The site on this L-rhamnose mutarotase, from an unclassified Spirochaetota, poses a problem of mixed chemistry. Nonpolar side chains from its strands lie beside helices and loops rich in acidic and basic residues, so a binder has to cover a greasy surface while accommodating charges of both signs.

Target sequence: MQRLALCYRAIPEKKAEYIKAHKEIWPEITRGLKEAGCHEMTIFLRGNNLFLYALIDDIEEFNRIRSRDPFYHKWNDWMNKLLEAPFDQEEAGAFAKMEEIWRFDAKELK

Starting binder, a 69-residue minibinder: SNDGEALRRRFRRYLKYLKKKAEGEDREAVERAERLLDQGKLEEAIDALKDYARRNPDVRDYLETMFLD

Here is the predicted structure of the unmutated complex.
């Protein structure tokens, strides 16, 4: 089981649409997440900055299944209209992954 | 009109960035990924980068996060 965390930004004028889209999430999206081996996905917001945390069985298999899911691709095309491109520069790509620097798990305590 | 245009456009821009940096076998892999992506073969384009990603954590991180959001 793998943890993954991302940071990215909403276009300020489209932030409310982004939030509403998730409050009214398509059932096909949540079913697709489960089928791809995602156990948890949470999105946090501060200002226009978004922080996604996910707990996934296997990231490579998750990506393979998602790449074949037409509902994901339709959803992603919509979401990309609401989000700022991270590094839309010719010298750098988009880098959103956050490093996990510490973890506490109370279940490891006796 | 085709689903996944945003993801493919973003990936194509990333491949263009990588091509400026990559040398030797890595550059050949990037160029192959570009041709596969232009043919609409998304999974094959990603797979073409797997060795480059194994050697370069930044490339691996990009590929790991492509399908989140």

All structures and binding changes here are computed predictions of each variant's interface, and none is measured. Each trial applies mutations to the best binder so far, called the incumbent. Mutations always refer to the binder.

Trial 1 makes G4T in the loop leading into the binder's first helix, where the glycine backbone hydrogen-bonds to target D77. The variant is predicted to be a much weaker binder than the incumbent. It has no reliable docked structure. A branched side chain may crowd the target here, or disfavor a backbone shape that glycine adopts easily.

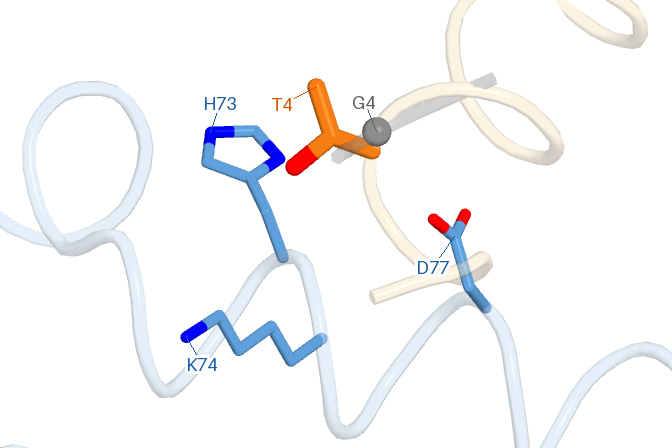
G4T overlaid on the earlier pose near target H73, K74 and D77, with the old side chain gray, the new one orange and target residues blue. The close-ups each come from a single predicted structure, whose polar contacts are dashed; the text goes by what most predictions agree on, which may be fewer bonds.

Trial 2 pairs G4Y, at the same glycine, with R10V, at a first-helix arginine that grazes target P86. Against the incumbent, the pair is predicted to leave a far poorer binder. The model cannot place it with confidence. A bulky ring at position 4 could repeat the difficulty seen with threonine, although the valine's share is unknown.

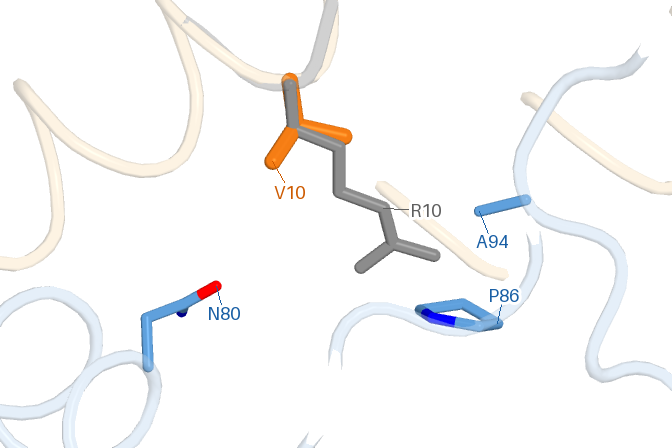
R10V overlaid on the earlier pose, with target N80, P86 and A94.

Trial 3 combines E5P, L7N and E64D. Binder E5 bonds through its backbone to target D77, and binder L7 lightly touches target Y72, N76 and D77. In the fourth helix, binder E64 rests against target I59 and forms a salt bridge with target K97. Once these mutations are made, the modelled interaction is severely undermined, and no dependable pose remains. Proline lacks a backbone NH and could forfeit the bond to target D77, but the three effects cannot be separated.

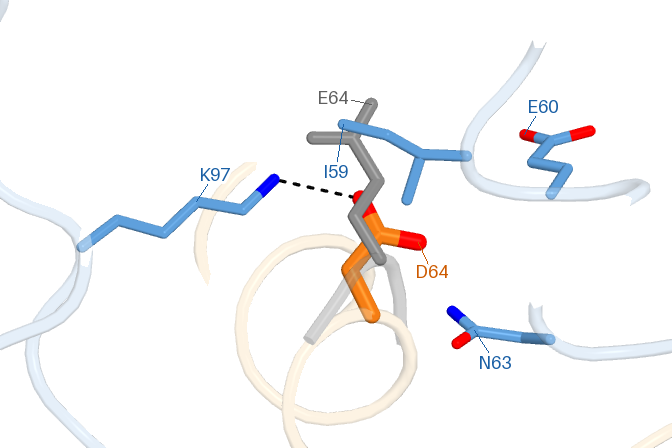
E64D with target I59, E60, N63 and K97.

Trial 4 introduces L63T and L68F. The backbone of binder L63 hydrogen-bonds to target N63, while binder L68, in the C-terminal loop, nestles against target L4, L6 and F62. Relative to the incumbent, predicted binding deteriorates sharply. The docking becomes uncertain. Phenylalanine may fit poorly in the space leucine occupies, or threonine may destabilize the fourth helix.

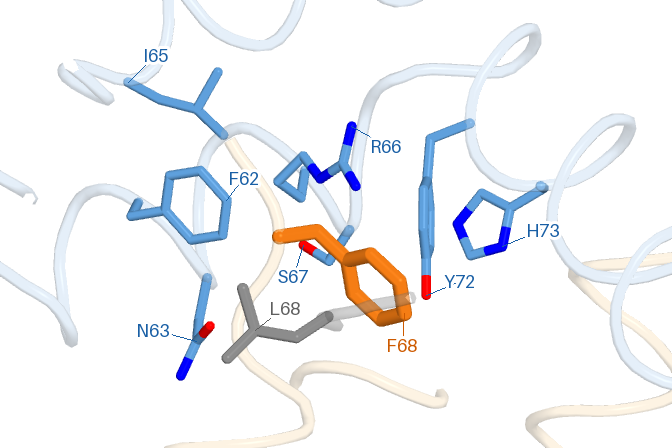
L68F overlaid on the earlier pose, with target residues including F62, N63, R66 and Y72.

Trial 5 alters the fourth helix with D61E, T65E and M66Y. Binder D61 forms a salt bridge with target K97, binder T65 lies against target L4, L6 and K97, and binder M66 brushes target Y72. The computed advantage goes to the incumbent by a wide margin. No trustworthy complex emerges. Placing a charged glutamate against the target's leucines is a plausible cost, though either companion mutation could contribute.

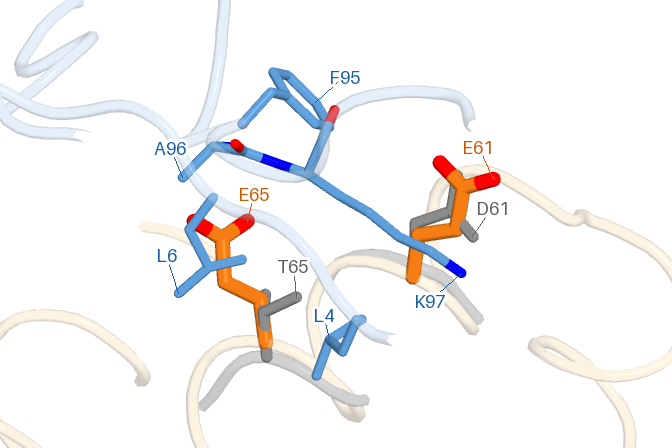
T65E and D61E overlaid on the earlier pose, with target L4, L6, F95 and K97.

Trial 6 makes E43R in the third helix, where the glutamate hydrogen-bonds to target S67 and forms a salt bridge with target R68. Built from the incumbent, this variant is the weaker predicted binder. Its placement is unresolved. The charge reversal probably turns attraction to target R68 into repulsion.

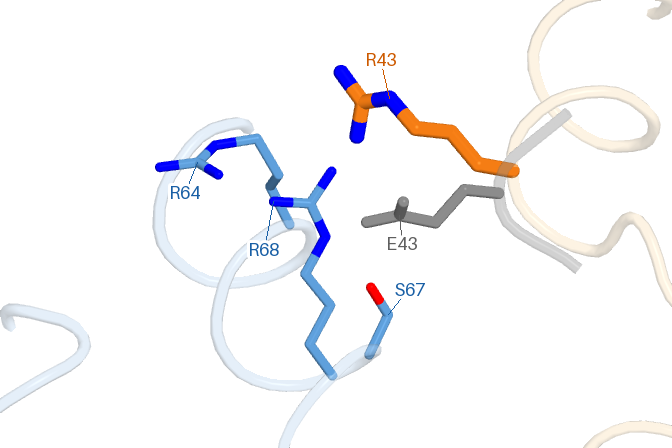
E43R with target R64, S67 and R68.

Trial 7 makes Y14F, removing the hydroxyl from a first-helix tyrosine that only skims target G93. The mutation is predicted to leave a better binder, and the variant becomes the incumbent. The phenylalanine settles against target F95. Without a hydroxyl that must give up its water, the ring may lie more comfortably against this nonpolar neighbor.

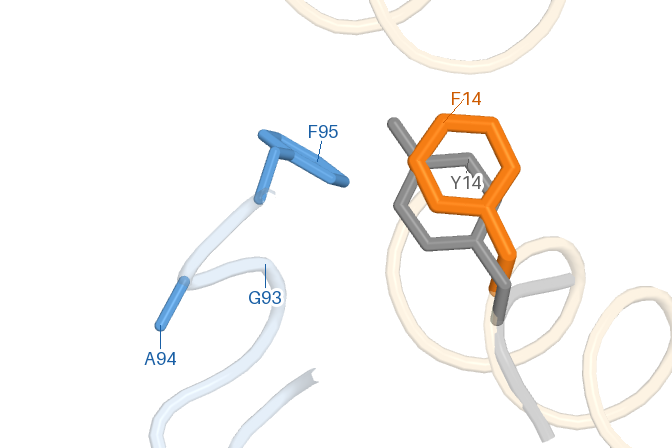
Y14F with target G93, A94 and F95.

Trial 8 tests L7N alone, at a leucine that in the current incumbent leans on target Y72. With the mutation made, the modelled interaction is undermined. The asparagine hydrogen-bonds to target Y72, and binder E64 gains a backbone bond to target N63. These bonds apparently do not compensate for losing leucine's nonpolar surface or its preference for a helix.

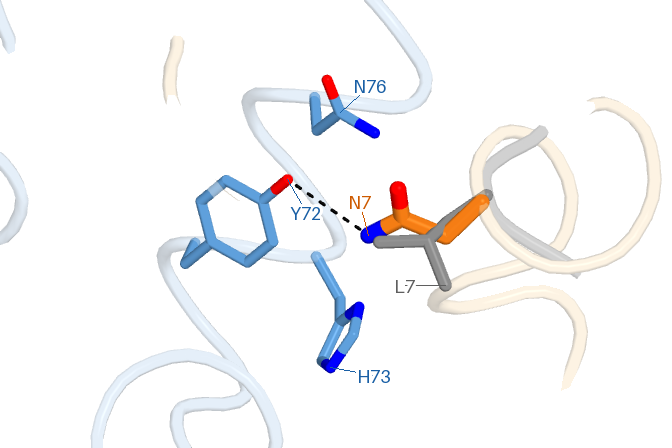
L7N with target Y72, H73 and N76.

Trial 9 combines R10K and R13N in the first helix. Binder R10 now hydrogen-bonds to target N80, while binder R13 has no consistent partner on the target. Predicted binding improves over the incumbent, and both mutations are carried forward. The lysine keeps the bond to target N80, and the asparagine reaches the backbone of target D88. Binder D69 also meets target Y8, and binder E64 bonds through its backbone to target N63. Smaller polar side chains may let the helix seat more closely, but neither mutation can be credited alone.

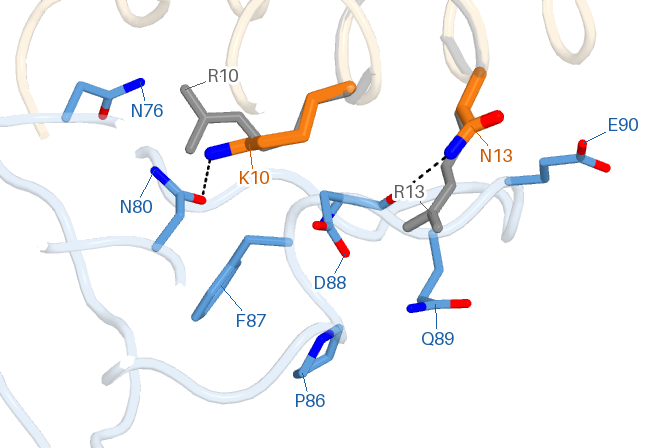
R10K and R13N with target residues including N80, P86, F87 and D88.

Trial 10 makes K50I and F67W. Binder K50, in the third helix, has no lasting target contact, whereas binder F67, in the C-terminal loop, sits among target N63, R66, S67 and Y72 and bonds through its backbone to R66. The predicted advantage lies with the incumbent. Tryptophan keeps those neighbors and hydrogen-bonds to target N63, while isoleucine grazes target E60 and R64. Binder L68 trades target L4 for L83, binder D69 gains target M41 and R66, and binder E43 and E64 lose hydrogen bonds. The larger ring may displace the loop, although the isoleucine's effect is not isolated.

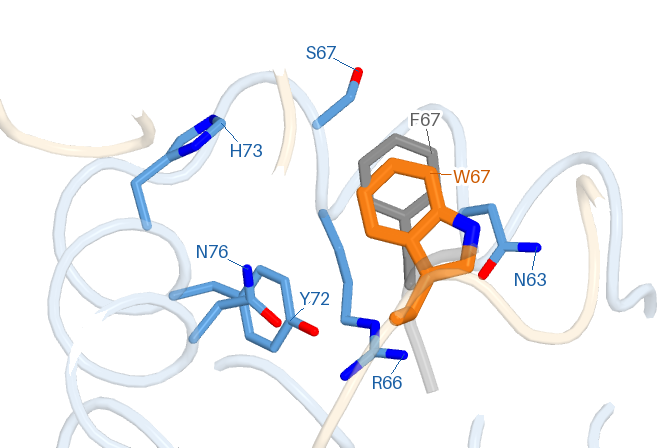
F67W with target N63, R66, S67 and Y72.

Trial 11 joins G4A, at the glycine bonded to target D77, with K20R, at a first-helix lysine that forms a salt bridge with target E90. Toward the target, the variant is predicted to be much weaker than the incumbent. It lacks a credible binding pose. Arginine preserves the charge, so suspicion falls on alanine: every glycine replacement tried accompanies a large loss, though only threonine is tested alone.

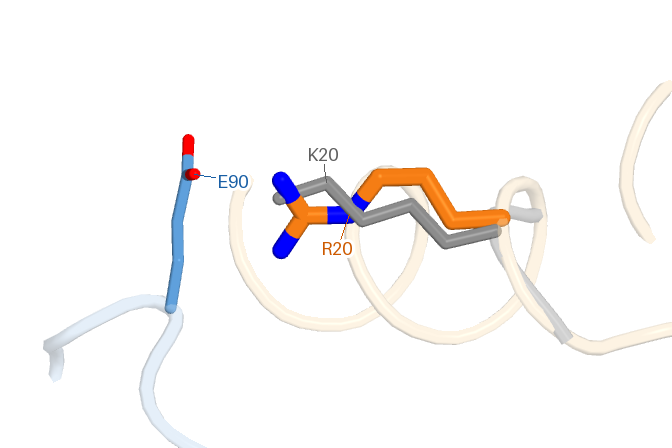
K20R overlaid on the earlier pose, with target E90.

Trial 12 combines K10N, D58A and D69I. Binder K10 hydrogen-bonds to target N80, binder D58 in the fourth helix touches target F95, and the C-terminal binder D69 touches target Y8. The set is predicted to leave a far better binder, and all three mutations enter the incumbent. Asparagine retains the bond to target N80, and alanine makes no steady contact. Isoleucine lies against target Y8, L83 and F95, with a backbone bond to target W75. Binder F14 leaves target F95, and binder E43 and E64 lose their hydrogen bonds to target S67 and N63. Removing acidic side chains from beside aromatic rings and supplying a hydrophobic one likely explains the gain, but the individual shares are unknown.

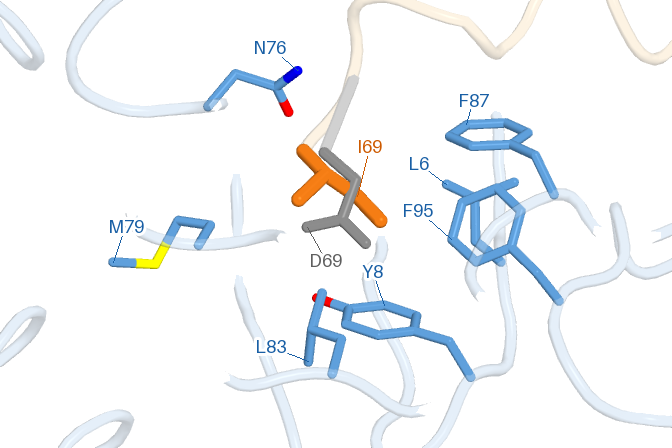
D69I with target residues including Y8, M79, L83 and F95.

Trial 13 makes T65H, at the threonine that now contacts target L6 and K97. The modelled interaction is greatly undermined relative to the incumbent. Histidine touches target L6 and A96, and binder E64 regains its backbone bond to target N63. However, binder I69 loses target Y8 and F95, and binder K20 loses its salt bridge with target E90. The ring seems too large for this position and may pry neighboring contacts apart.

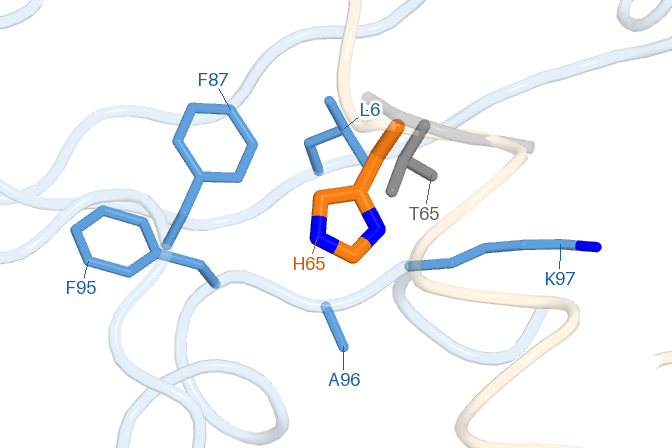
T65H with target L6, F87, F95, A96 and K97.

Trial 14 pairs E64D with T65V. Binder E64 contacts target I59 and pairs with target K97, while binder T65 contacts target L6 and K97. Predicted binding persists essentially unchanged, so the incumbent stays. Aspartate keeps the salt bridge and touches target L4 in place of I59. Valine keeps threonine's partners and adds target F87, which binder N10 also reaches. Conserving charge at position 64 and shape at position 65 appears sufficient, suggesting that the threonine hydroxyl is dispensable.

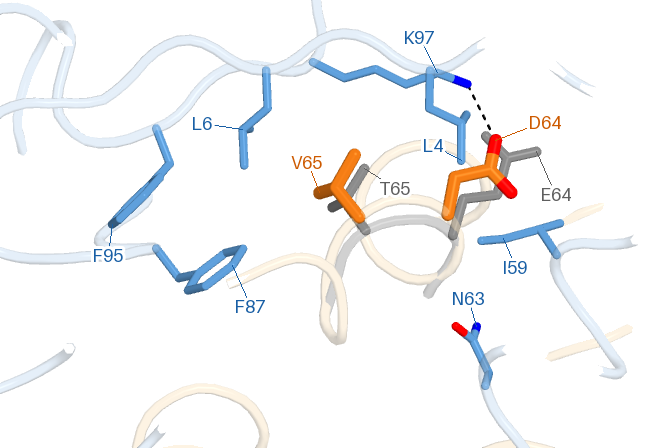
E64D and T65V with target L4, L6, I59, F87 and K97.

Trial 15 makes F67H, at the ring surrounded by target N63, R66, S67 and Y72. The computed comparison favors the incumbent. Histidine keeps these neighbors, hydrogen-bonds to target N63 and makes backbone bonds to target R66 and Y72. Binder E64 also bonds to target N63, while binder I69 exchanges target F95 for P86. As with tryptophan, a ring that hydrogen-bonds accompanies a shift in the loop's contacts, so phenylalanine's nonpolar fit may matter more than added bonds.

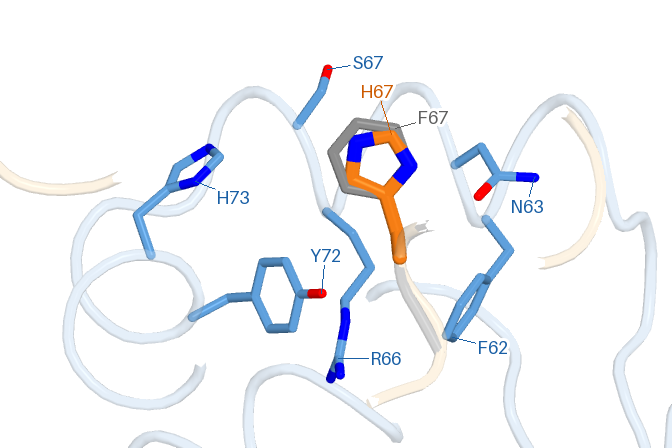
F67H with target F62, N63, R66, S67 and Y72.

Trial 16 makes L7A, at a leucine now in light contact with target Y72, H73, N76 and D77. This variant is a weaker predicted binder than the incumbent. Alanine no longer reaches target Y72, although binder E43 and E64 recover hydrogen bonds to target S67 and N63. Since asparagine also fares worse here, nonpolar bulk seems useful even where contact is slight.

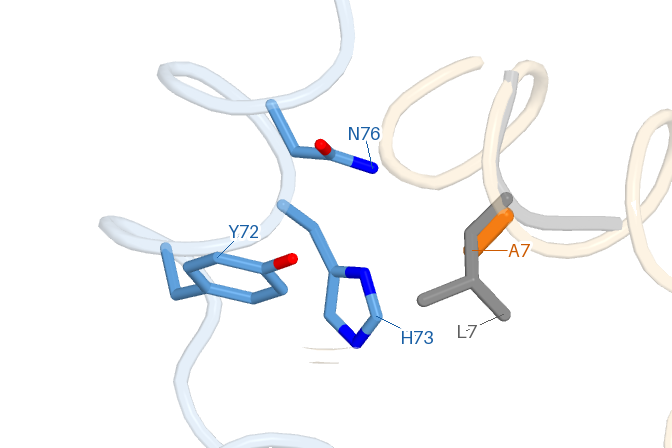
L7A with target Y72, H73 and N76.

Trial 17 combines D3P and L7V. Binder D3, in the N-terminal loop, touches target K74 and sits near the like charge of target D77, while binder L7 makes the light contacts just described. The pair is predicted to leave binding about the same, and the incumbent is retained. Proline rests against target H73 and K74, and valine against target H73. Binder N10 gains target F87, and binder E64 bonds to target N63. Valine may supply enough nonpolar bulk, or relief of charge repulsion may offset a small loss.

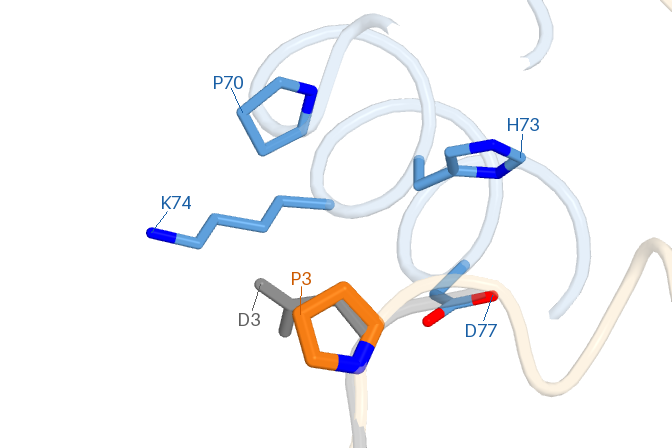
D3P with target P70, H73, K74 and D77.

The best design overall comes from trial 12 and differs from the start by R10N, R13N, Y14F, D58A and D69I. It is predicted to bind far better than the starting binder, with a confidently modelled interface.

Final sequence: SNDGEALRRNFRNFLKYLKKKAEGEDREAVERAERLLDQGKLEEAIDALKDYARRNPAVRDYLETMFLI

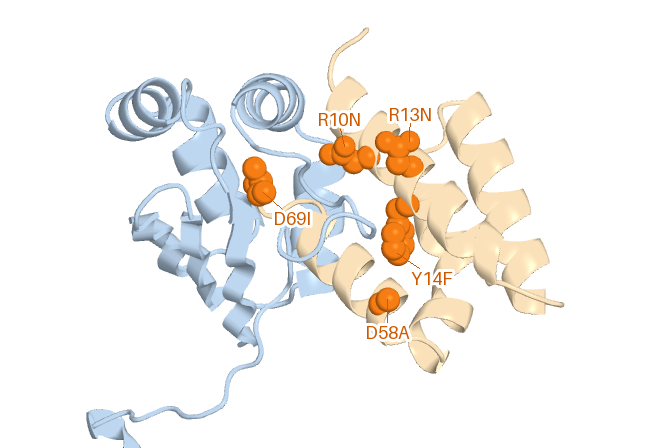
The final complex, with the target pale blue, the binder pale orange and side chains that differ from the start shown as orange spheres.

For this target, the predictions favor a closely fitted, nonpolar C-terminal segment on the binder. Phenylalanine at position 67 lies among target N63, R66, S67 and Y72, leucine at 68 covers target L4, L6 and F62, and isoleucine at 69 reaches target Y8, L83 and F95. Position 65, beside target L6, suits a small branched residue such as threonine or valine.

At the binder's other end, the predictions favor glycine at position 4, with the backbone of residues 4 to 6 bonded to target D77. They also favor an aliphatic side chain larger than alanine at 7, a hydrogen-bonding residue at 10 for target N80, and phenylalanine over tyrosine at 14. Complementary charges complete the modelled interface: binder E43 faces target R68, acidic residues at 61 and 64 face target K97, and binder K20 and K50 face target E90 and E60.

The predictions argue against replacing the binder's G4, reversing the charge at 43, putting a bulky or charged residue at 65, or exchanging F67 for a larger or more polar ring, though some of this evidence comes from combined mutations. Extra hydrogen bonds are a poor guide by themselves, since several variants gain them while losing nonpolar contact and are predicted to bind less well.